# Reading a minibinder interface, one edit at a time

The target is UPF0738 protein E6W99_14745, from Bacillaceae.

Target sequence: MNKRIELTEAVIDNNQLVLKPVSLPTGLENLVAKGQMLVDSDQLAFIYILETADEFVYAGLPHTIWTNLKEAKDKQLDVIAKINEQEIRLVDFFDELEYLLENIKGNANYGEDMEKKVVELFSLK

Starting binder sequence: DLDDYVIKPFFIRVNLDKDDPDKYKIFGIRATKKEAIELMEHFAKDYDDPNVDVALLDEDGKVVKIYERQ

In silico complex, binder last:
């Protein structure tokens, strides 16, 4: 996974969840939301897939922002990534996230630490 | 097979050192089997190392496909 951007800043503003990288811009242009999410158990993160014309760009959603993700999920907010002066609406964000949360709960195949963190931070029963 | 059209969990397992079973990364995905294979192949192309093995696992952790390096 050679092109990864960590979205470590999360702010709810004007009825939207805004996600930003803290690092300097990657120089990528014309990013498009793919509407697909991954689980990264090793990093205790979700990954949202973005595309350029030439490659995938993996937007990391580390556990440090998950309380903001839960609030936005509960409020049914649109999710916007701001990367390199681009505003990208992350389509299907909570549809994808919710499917992953359901599969992680009670499933040791994702790793014990990942399951515990997901249950804790998303308040799953 | 009709099961190939169902969206369900898969895992992409990246073994960073084939001689050390504790050196792996695992990525959960939800896709059809075809989409999962395509994504696994995309992941595998990002690793230019013959000691790195990439495999697709089904929802039960059973190996579905191993990426064949050229």
């Amino acid at each position: 996974m050679n092109k990864r951007i960590e979205l470590t800043e999360a702010v709810i503003d004007n009825n939207q969840l805004v996600l930003k990288p803290v690092s300097l811009p990657t120089g990528l242009e014309n990013l498009v939301a793919k509407g697909q999410m991954l689980v990264d158990s090793d990093q205790l993160a979700f990954i949202y897939i973005l595309e350029t014309a030439d490659e995938f760009v993996y937007a990391g959603l580390p556990h440090t922002i998950w309380t903001n993700l839960k609030e936005a999920k509960d409020k049914q907010l649109d999710v916007i990534a701001k990367i390199n002066e681009q505003e990208i609406r992350l389509v299907d964000f909570f549809d994808e996230l919710e499917y992953l949360l359901e599969n992680i709960k009670g499933n040791a195949n994702y790793g014990e630490d990942m399951e515990k963190k997901v249950v804790e931070l998303f308040s799953l029963k | 097979d009709l099961d190939d059209y169902v969206i369900k969990p898969f895992f992409i397992r990246v073994n960073l050192d084939k001689d050390d079973p504790d050196k792996y990364k695992i990525f959960g995905i939800r896709a059809t089997k075809k989409e999962a294979i395509e994504l696994m192949e995309h992941f595998a192309k990002d690793y230019d190392d013959p000691n790195v093995d990439v495999a697709l696992l089904d929802e039960d952790g059973k190996v579905v496909k191993i990426y064949e390096r050229q």

All structures and outcomes here are computed predictions, plausible but untested by experiment.

## 1. What does a larger ring do at binder position 24?

Prediction: Y24W is computed to be unfavorable, so the starting sequence remains the working design.

Y24 lies on the binder's second strand and has no stable contact with the target. With tryptophan there, the binder can no longer be placed reliably. The contacts do not explain this, though the larger ring may disturb the binder's own packing.

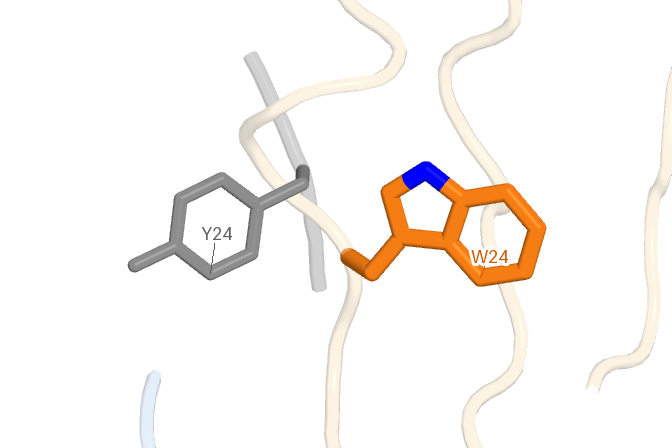
Y24W, with the old side chain in gray and the new one in orange; target residues, blue in close-ups, are too distant to appear here. Each close-up shows one of several predicted models, with close polar atoms joined by dashes; a bond that most other predictions lack is treated as absent in the text.

## 2. How does tyrosine compare with isoleucine at position 26?

Prediction: I26Y comes out neutral, and the working design keeps isoleucine.

Also on the second strand, I26 only grazes target V39, D40, S41 and N109. Tyrosine brushes V39 and S41. Neither side chain settles against the target, which may be why an aromatic ring makes so little difference.

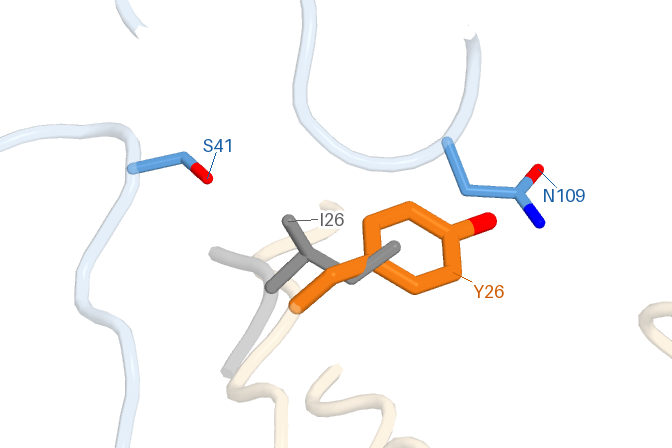
I26Y beside target S41 and N109.

## 3. Does the charge at position 60 matter?

Prediction: The computed effect of D60T is neutral, and the edit is not kept.

This binder loop residue makes glancing contact with target N109, whether it is a negatively charged aspartate or an uncharged threonine. The interface does not appear to rely on that charge.

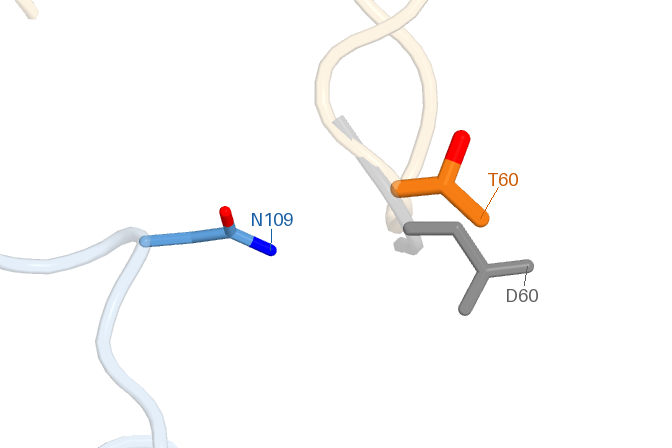
D60T with target N109.

## 4. What happens when position 26 gets smaller?

Prediction: I26V is computed to make no appreciable difference, so isoleucine stays.

Valine keeps isoleucine's branched shape with one carbon fewer, and it skims the same target residues: V39, D40, S41 and N109. Together with the tyrosine variant, this suggests a position that tolerates a range of sizes.

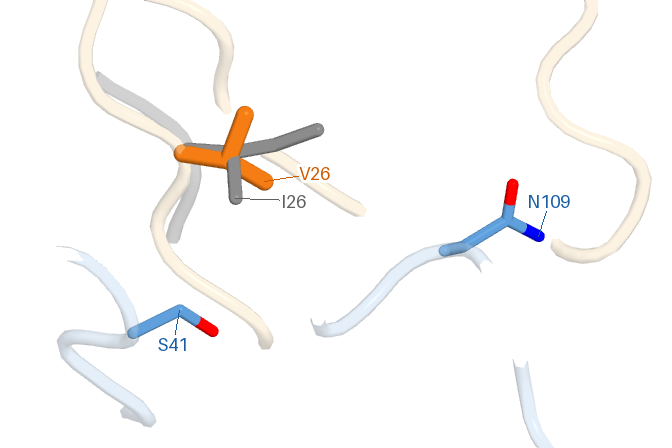
I26V near target S41 and N109.

## 5. What does proline do at position 46?

Prediction: For D46P, the computed outcome is neutral, and the working design is unchanged.

D46, on the binder's first helix, rests against target N2 and hydrogen-bonds to it through the backbone. Proline lies against target M1 and N2 and forms a backbone-to-backbone hydrogen bond with M1, while binder F43 gains a backbone hydrogen bond to N2. The new arrangement at the target's N-terminus seems to be worth about as much as the old.

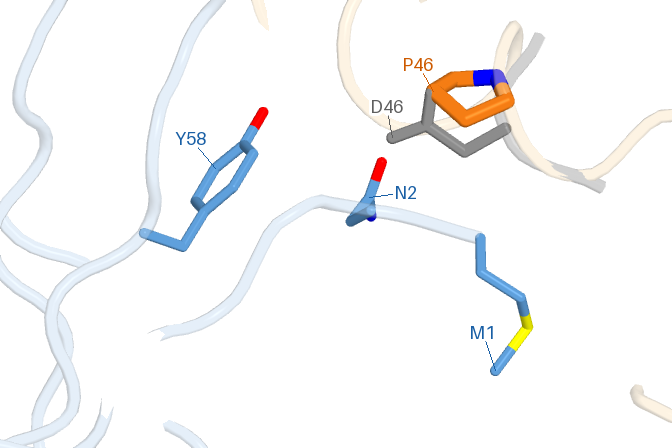
D46P with target M1, N2 and Y58.

## 6. Are leucine and isoleucine interchangeable at position 56?

Prediction: L56I is computed to be unfavorable and is set aside.

L56 sits on the binder's third strand, without lasting contact with the target, yet the variant yields no dependable model of the complex. The cause may lie within the binder. Isoleucine branches closer to the backbone than leucine and might fit its neighbors differently.

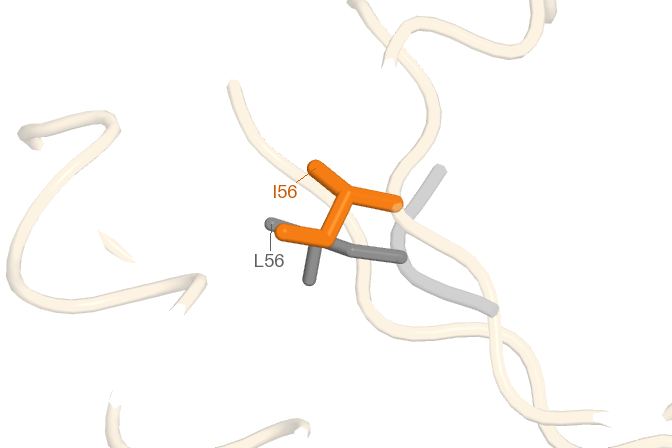
L56I, with no target residue near enough to draw.

## 7. How does serine fare at the binder's N-terminus?

Prediction: D1S registers as neutral and is not carried forward.

Neither aspartate nor serine holds a contact with the target from this loop position. Chain ends are often mobile and exposed to water, so exchanging small polar residues here plausibly changes little.

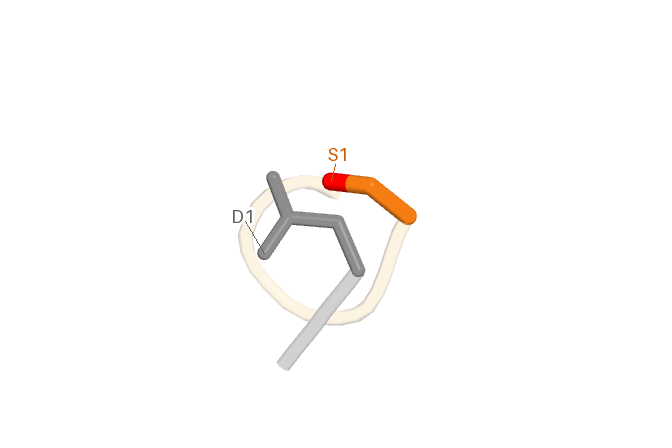
D1S, with no target residue within drawing range.

## 8. What follows from trading the ring at position 27 for valine?

Prediction: The computed result for F27V is unfavorable, and phenylalanine stays.

From the binder's second strand, F27 presses against target M1, D40 and I47. With valine, the binder's position on the target becomes uncertain. Valine is hydrophobic and well suited to strands, but it is probably too short to cover the surface that the ring spans.

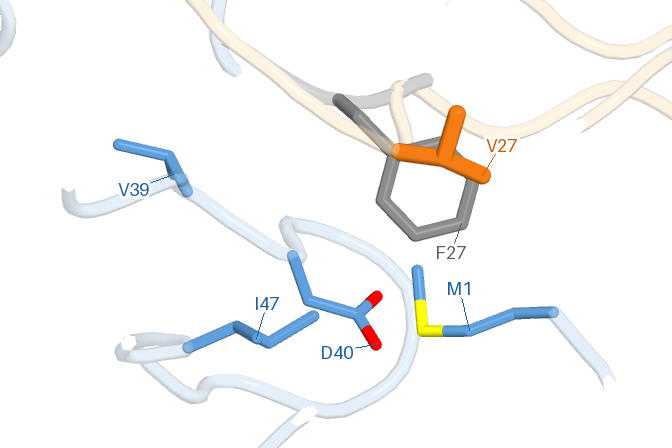
F27V overlaid on the working design's pose, with target M1, V39, D40 and I47.

## 9. Does a hydroxyl at position 31 change anything?

Prediction: A31S is computed to be neutral, leaving alanine in place.

Both residues make only faint contact with target Q36 from the binder's second strand. Serine could in principle hydrogen-bond to a glutamine, but no such bond appears.

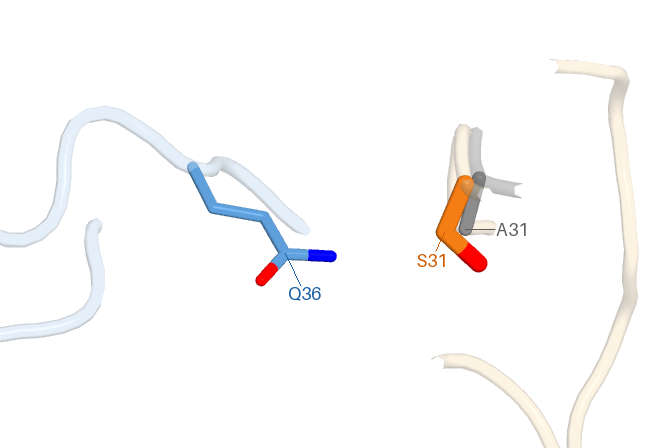
A31S next to target Q36.

## 10. What happens when glycine 28 acquires a side chain?

Prediction: G28D comes out unfavorable, so the working design retains glycine.

Binder G28 forms a backbone-to-backbone hydrogen bond with target V39, joining the second strand to a strand of the target. The aspartate variant has no well-defined bound arrangement. Glycine may let the backbones approach closely, whereas aspartate would bring bulk and charge into that space. This variant alone cannot separate the two effects.

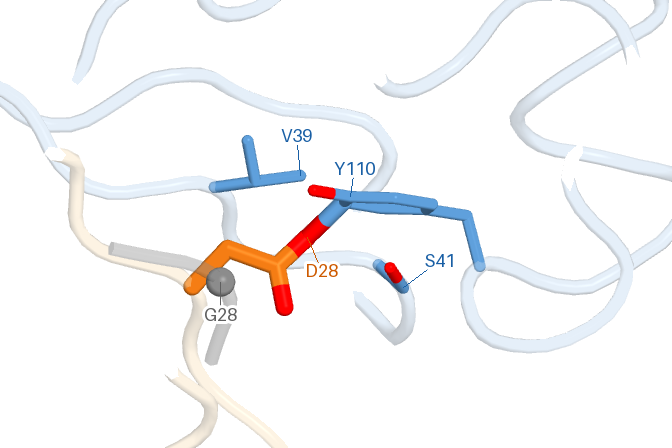
G28D among target V39, S41 and Y110.

## 11. How does methionine compare with isoleucine at position 29?

Prediction: I29M is computed to be strongly favorable, and this variant becomes the working design.

On the binder's second strand, both I29 and M29 lie against target L38, so the identity of the partner does not explain the gain. One possibility is shape. Methionine is longer, unbranched and more flexible, and it may mold itself to the hydrophobic leucine more comfortably.

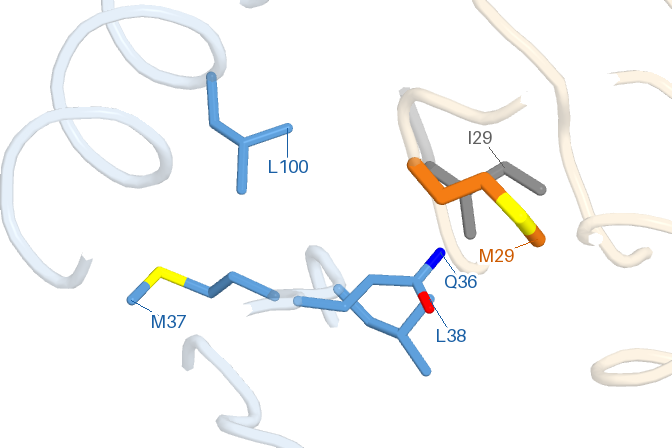
I29M with target Q36, M37, L38 and L100.

## 12. What does a negative charge do at position 39?

Prediction: Against the working design, which now carries M29, L39E is computed to be strongly unfavorable and is dropped.

Binder L39 extends from the first helix to target L38, I49 and F56, all hydrophobic. With glutamate, no trustworthy placement of the binder emerges. Pulling a carboxylate out of water is costly, and these side chains probably offer little to repay that cost.

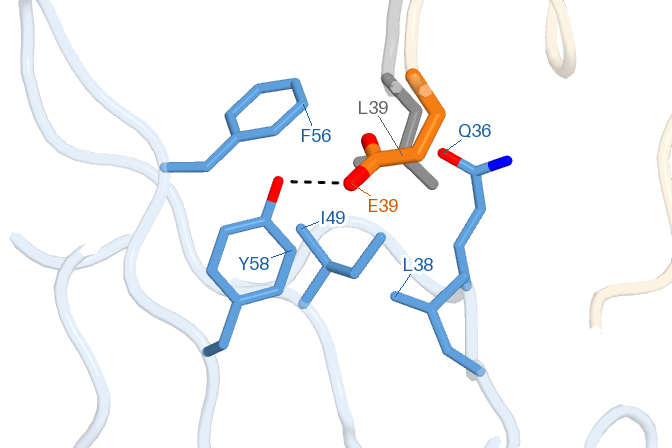
L39E with target Q36, L38, I49, F56 and Y58.

## 13. How does leucine fare in place of phenylalanine 43?

Prediction: F43L is unfavorable by a wide computed margin, so the ring stays.

F43, on the binder's first helix, meets target L38 and Y58. Leucine keeps Y58 but loses L38, and elsewhere binder R30 loses its contact with target E96. Hydrophobicity alone seems insufficient here. The ring's reach may help seat the binder in a way that supports other contacts too.

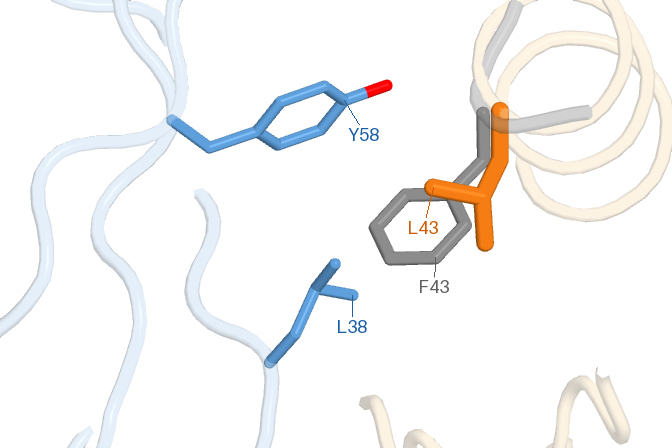
F43L beside target L38 and Y58.

## 14. What is the effect of glutamine at position 11?

Prediction: F11Q is computed to be highly unfavorable, and the working design stands.

F11, on the binder's first strand, nestles against target N109 and Y110. With glutamine, the complex cannot be modelled with confidence. A flexible polar amide is probably a poor substitute for a broad, flat ring next to the target's tyrosine.

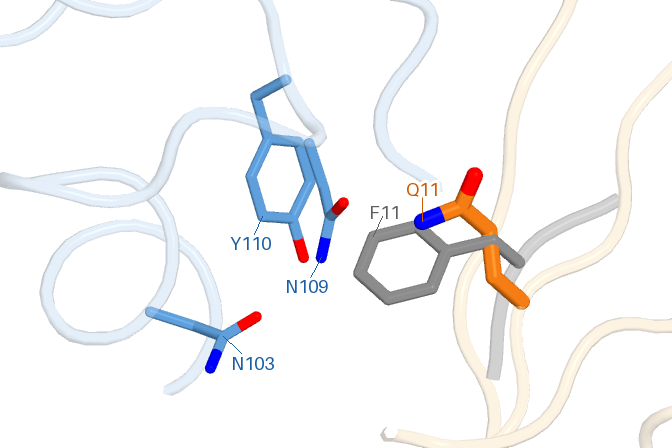
F11Q superimposed on the working design's pose, with target N103, N109 and Y110.

## 15. What does moving the side-chain branch do at position 39?

Prediction: The computed effect of L39I is strongly favorable, and the edit joins I29M in the working design.

Leucine contacts target L38, I49 and F56. Isoleucine keeps I49 but exchanges the others for target K34 and Q36, whose side chains offer nonpolar stretches below their polar tips. Elsewhere, binder P9 regains the contact with target N103 that it has in the starting design. Binder F43 also comes to rest against target N2 and forms a backbone hydrogen bond to it.

Since leucine and isoleucine are isomers, shape is the likely cause, perhaps through a small shift in how the binder sits. No single new contact can be given the credit.

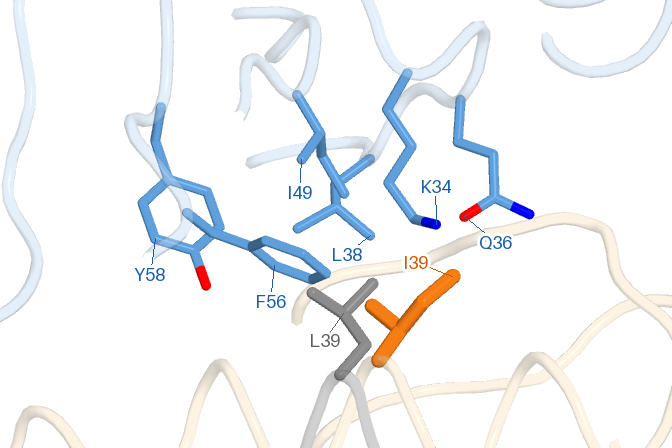
L39I with target K34, Q36, L38, I49, F56 and Y58.

## 16. How does position 43 respond to a larger ring?

Prediction: F43W is computed to be unfavorable relative to the working design and is not adopted.

Tryptophan preserves the contacts with target N2 and Y58, including the backbone hydrogen bond to N2, but loses target L38. Binder D46 and Y47 also lose hydrogen bonds to target N2. Both the smaller leucine and the larger tryptophan give up L38, which suggests that phenylalanine's particular size and shape suit this site.

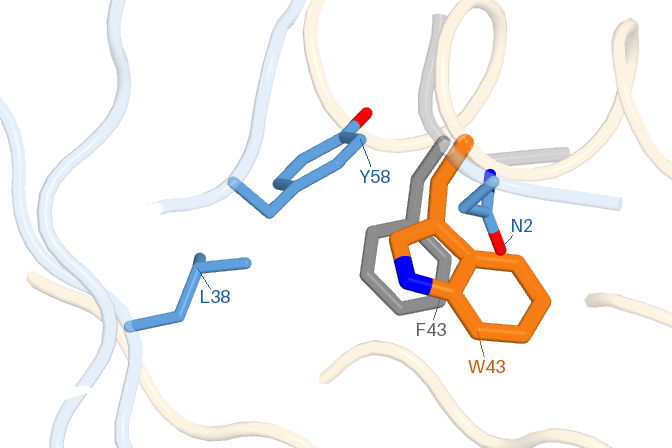
F43W alongside target N2, L38 and Y58.

## The resulting design

The best design overall is I29M+L39I. It is computed to be far more favorable than the starting design, and its interface is modelled with confidence.

Final binder sequence: DLDDYVIKPFFIRVNLDKDDPDKYKIFGMRATKKEAIEIMEHFAKDYDDPNVDVALLDEDGKVVKIYERQ

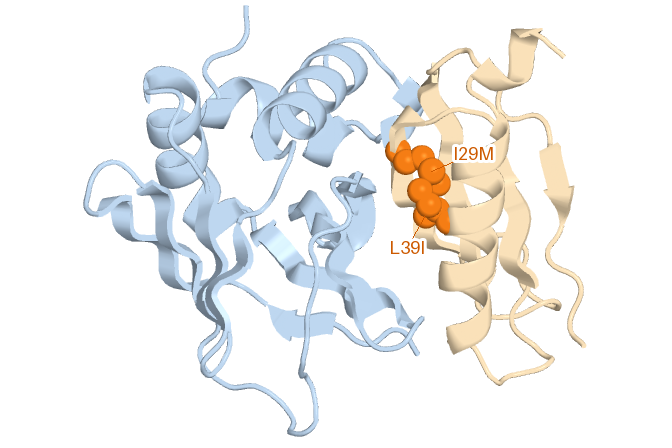
The whole final complex, with the target in pale blue, the binder in pale orange and the side chains changed by I29M+L39I as orange spheres.

## What this target wants from a binder

The predictions favor a second strand that lies close against the target. Glycine at binder position 28 makes the backbone link to target V39. It is flanked by phenylalanine at 27, against target D40 and I47, and a flexible hydrophobic methionine at 29, against target L38. On the first strand, phenylalanine at 11 is preferred beside target N109 and Y110.

On the binder's helix, the predictions favor closely matched nonpolar shapes: isoleucine at 39 for target K34, Q36 and I49, and phenylalanine at 43 to span target L38 and Y58. Polar contacts complete the modelled interface, with binder D46 and Y47 hydrogen-bonding to target N2 and binder R30 forming a salt bridge with target E96. Position 46 tolerates proline in the starting design, however, and no variant tests 30 or 47 directly.

The predictions argue against aspartate at binder position 28, glutamate at 39, removing the rings at 11 and 27, and resizing the side chain at 43. The substitutions tried at 1, 26, 31 and 60 change little. Even so, a lack of target contact does not make a position free to edit, as the predicted costs of Y24W and L56I suggest.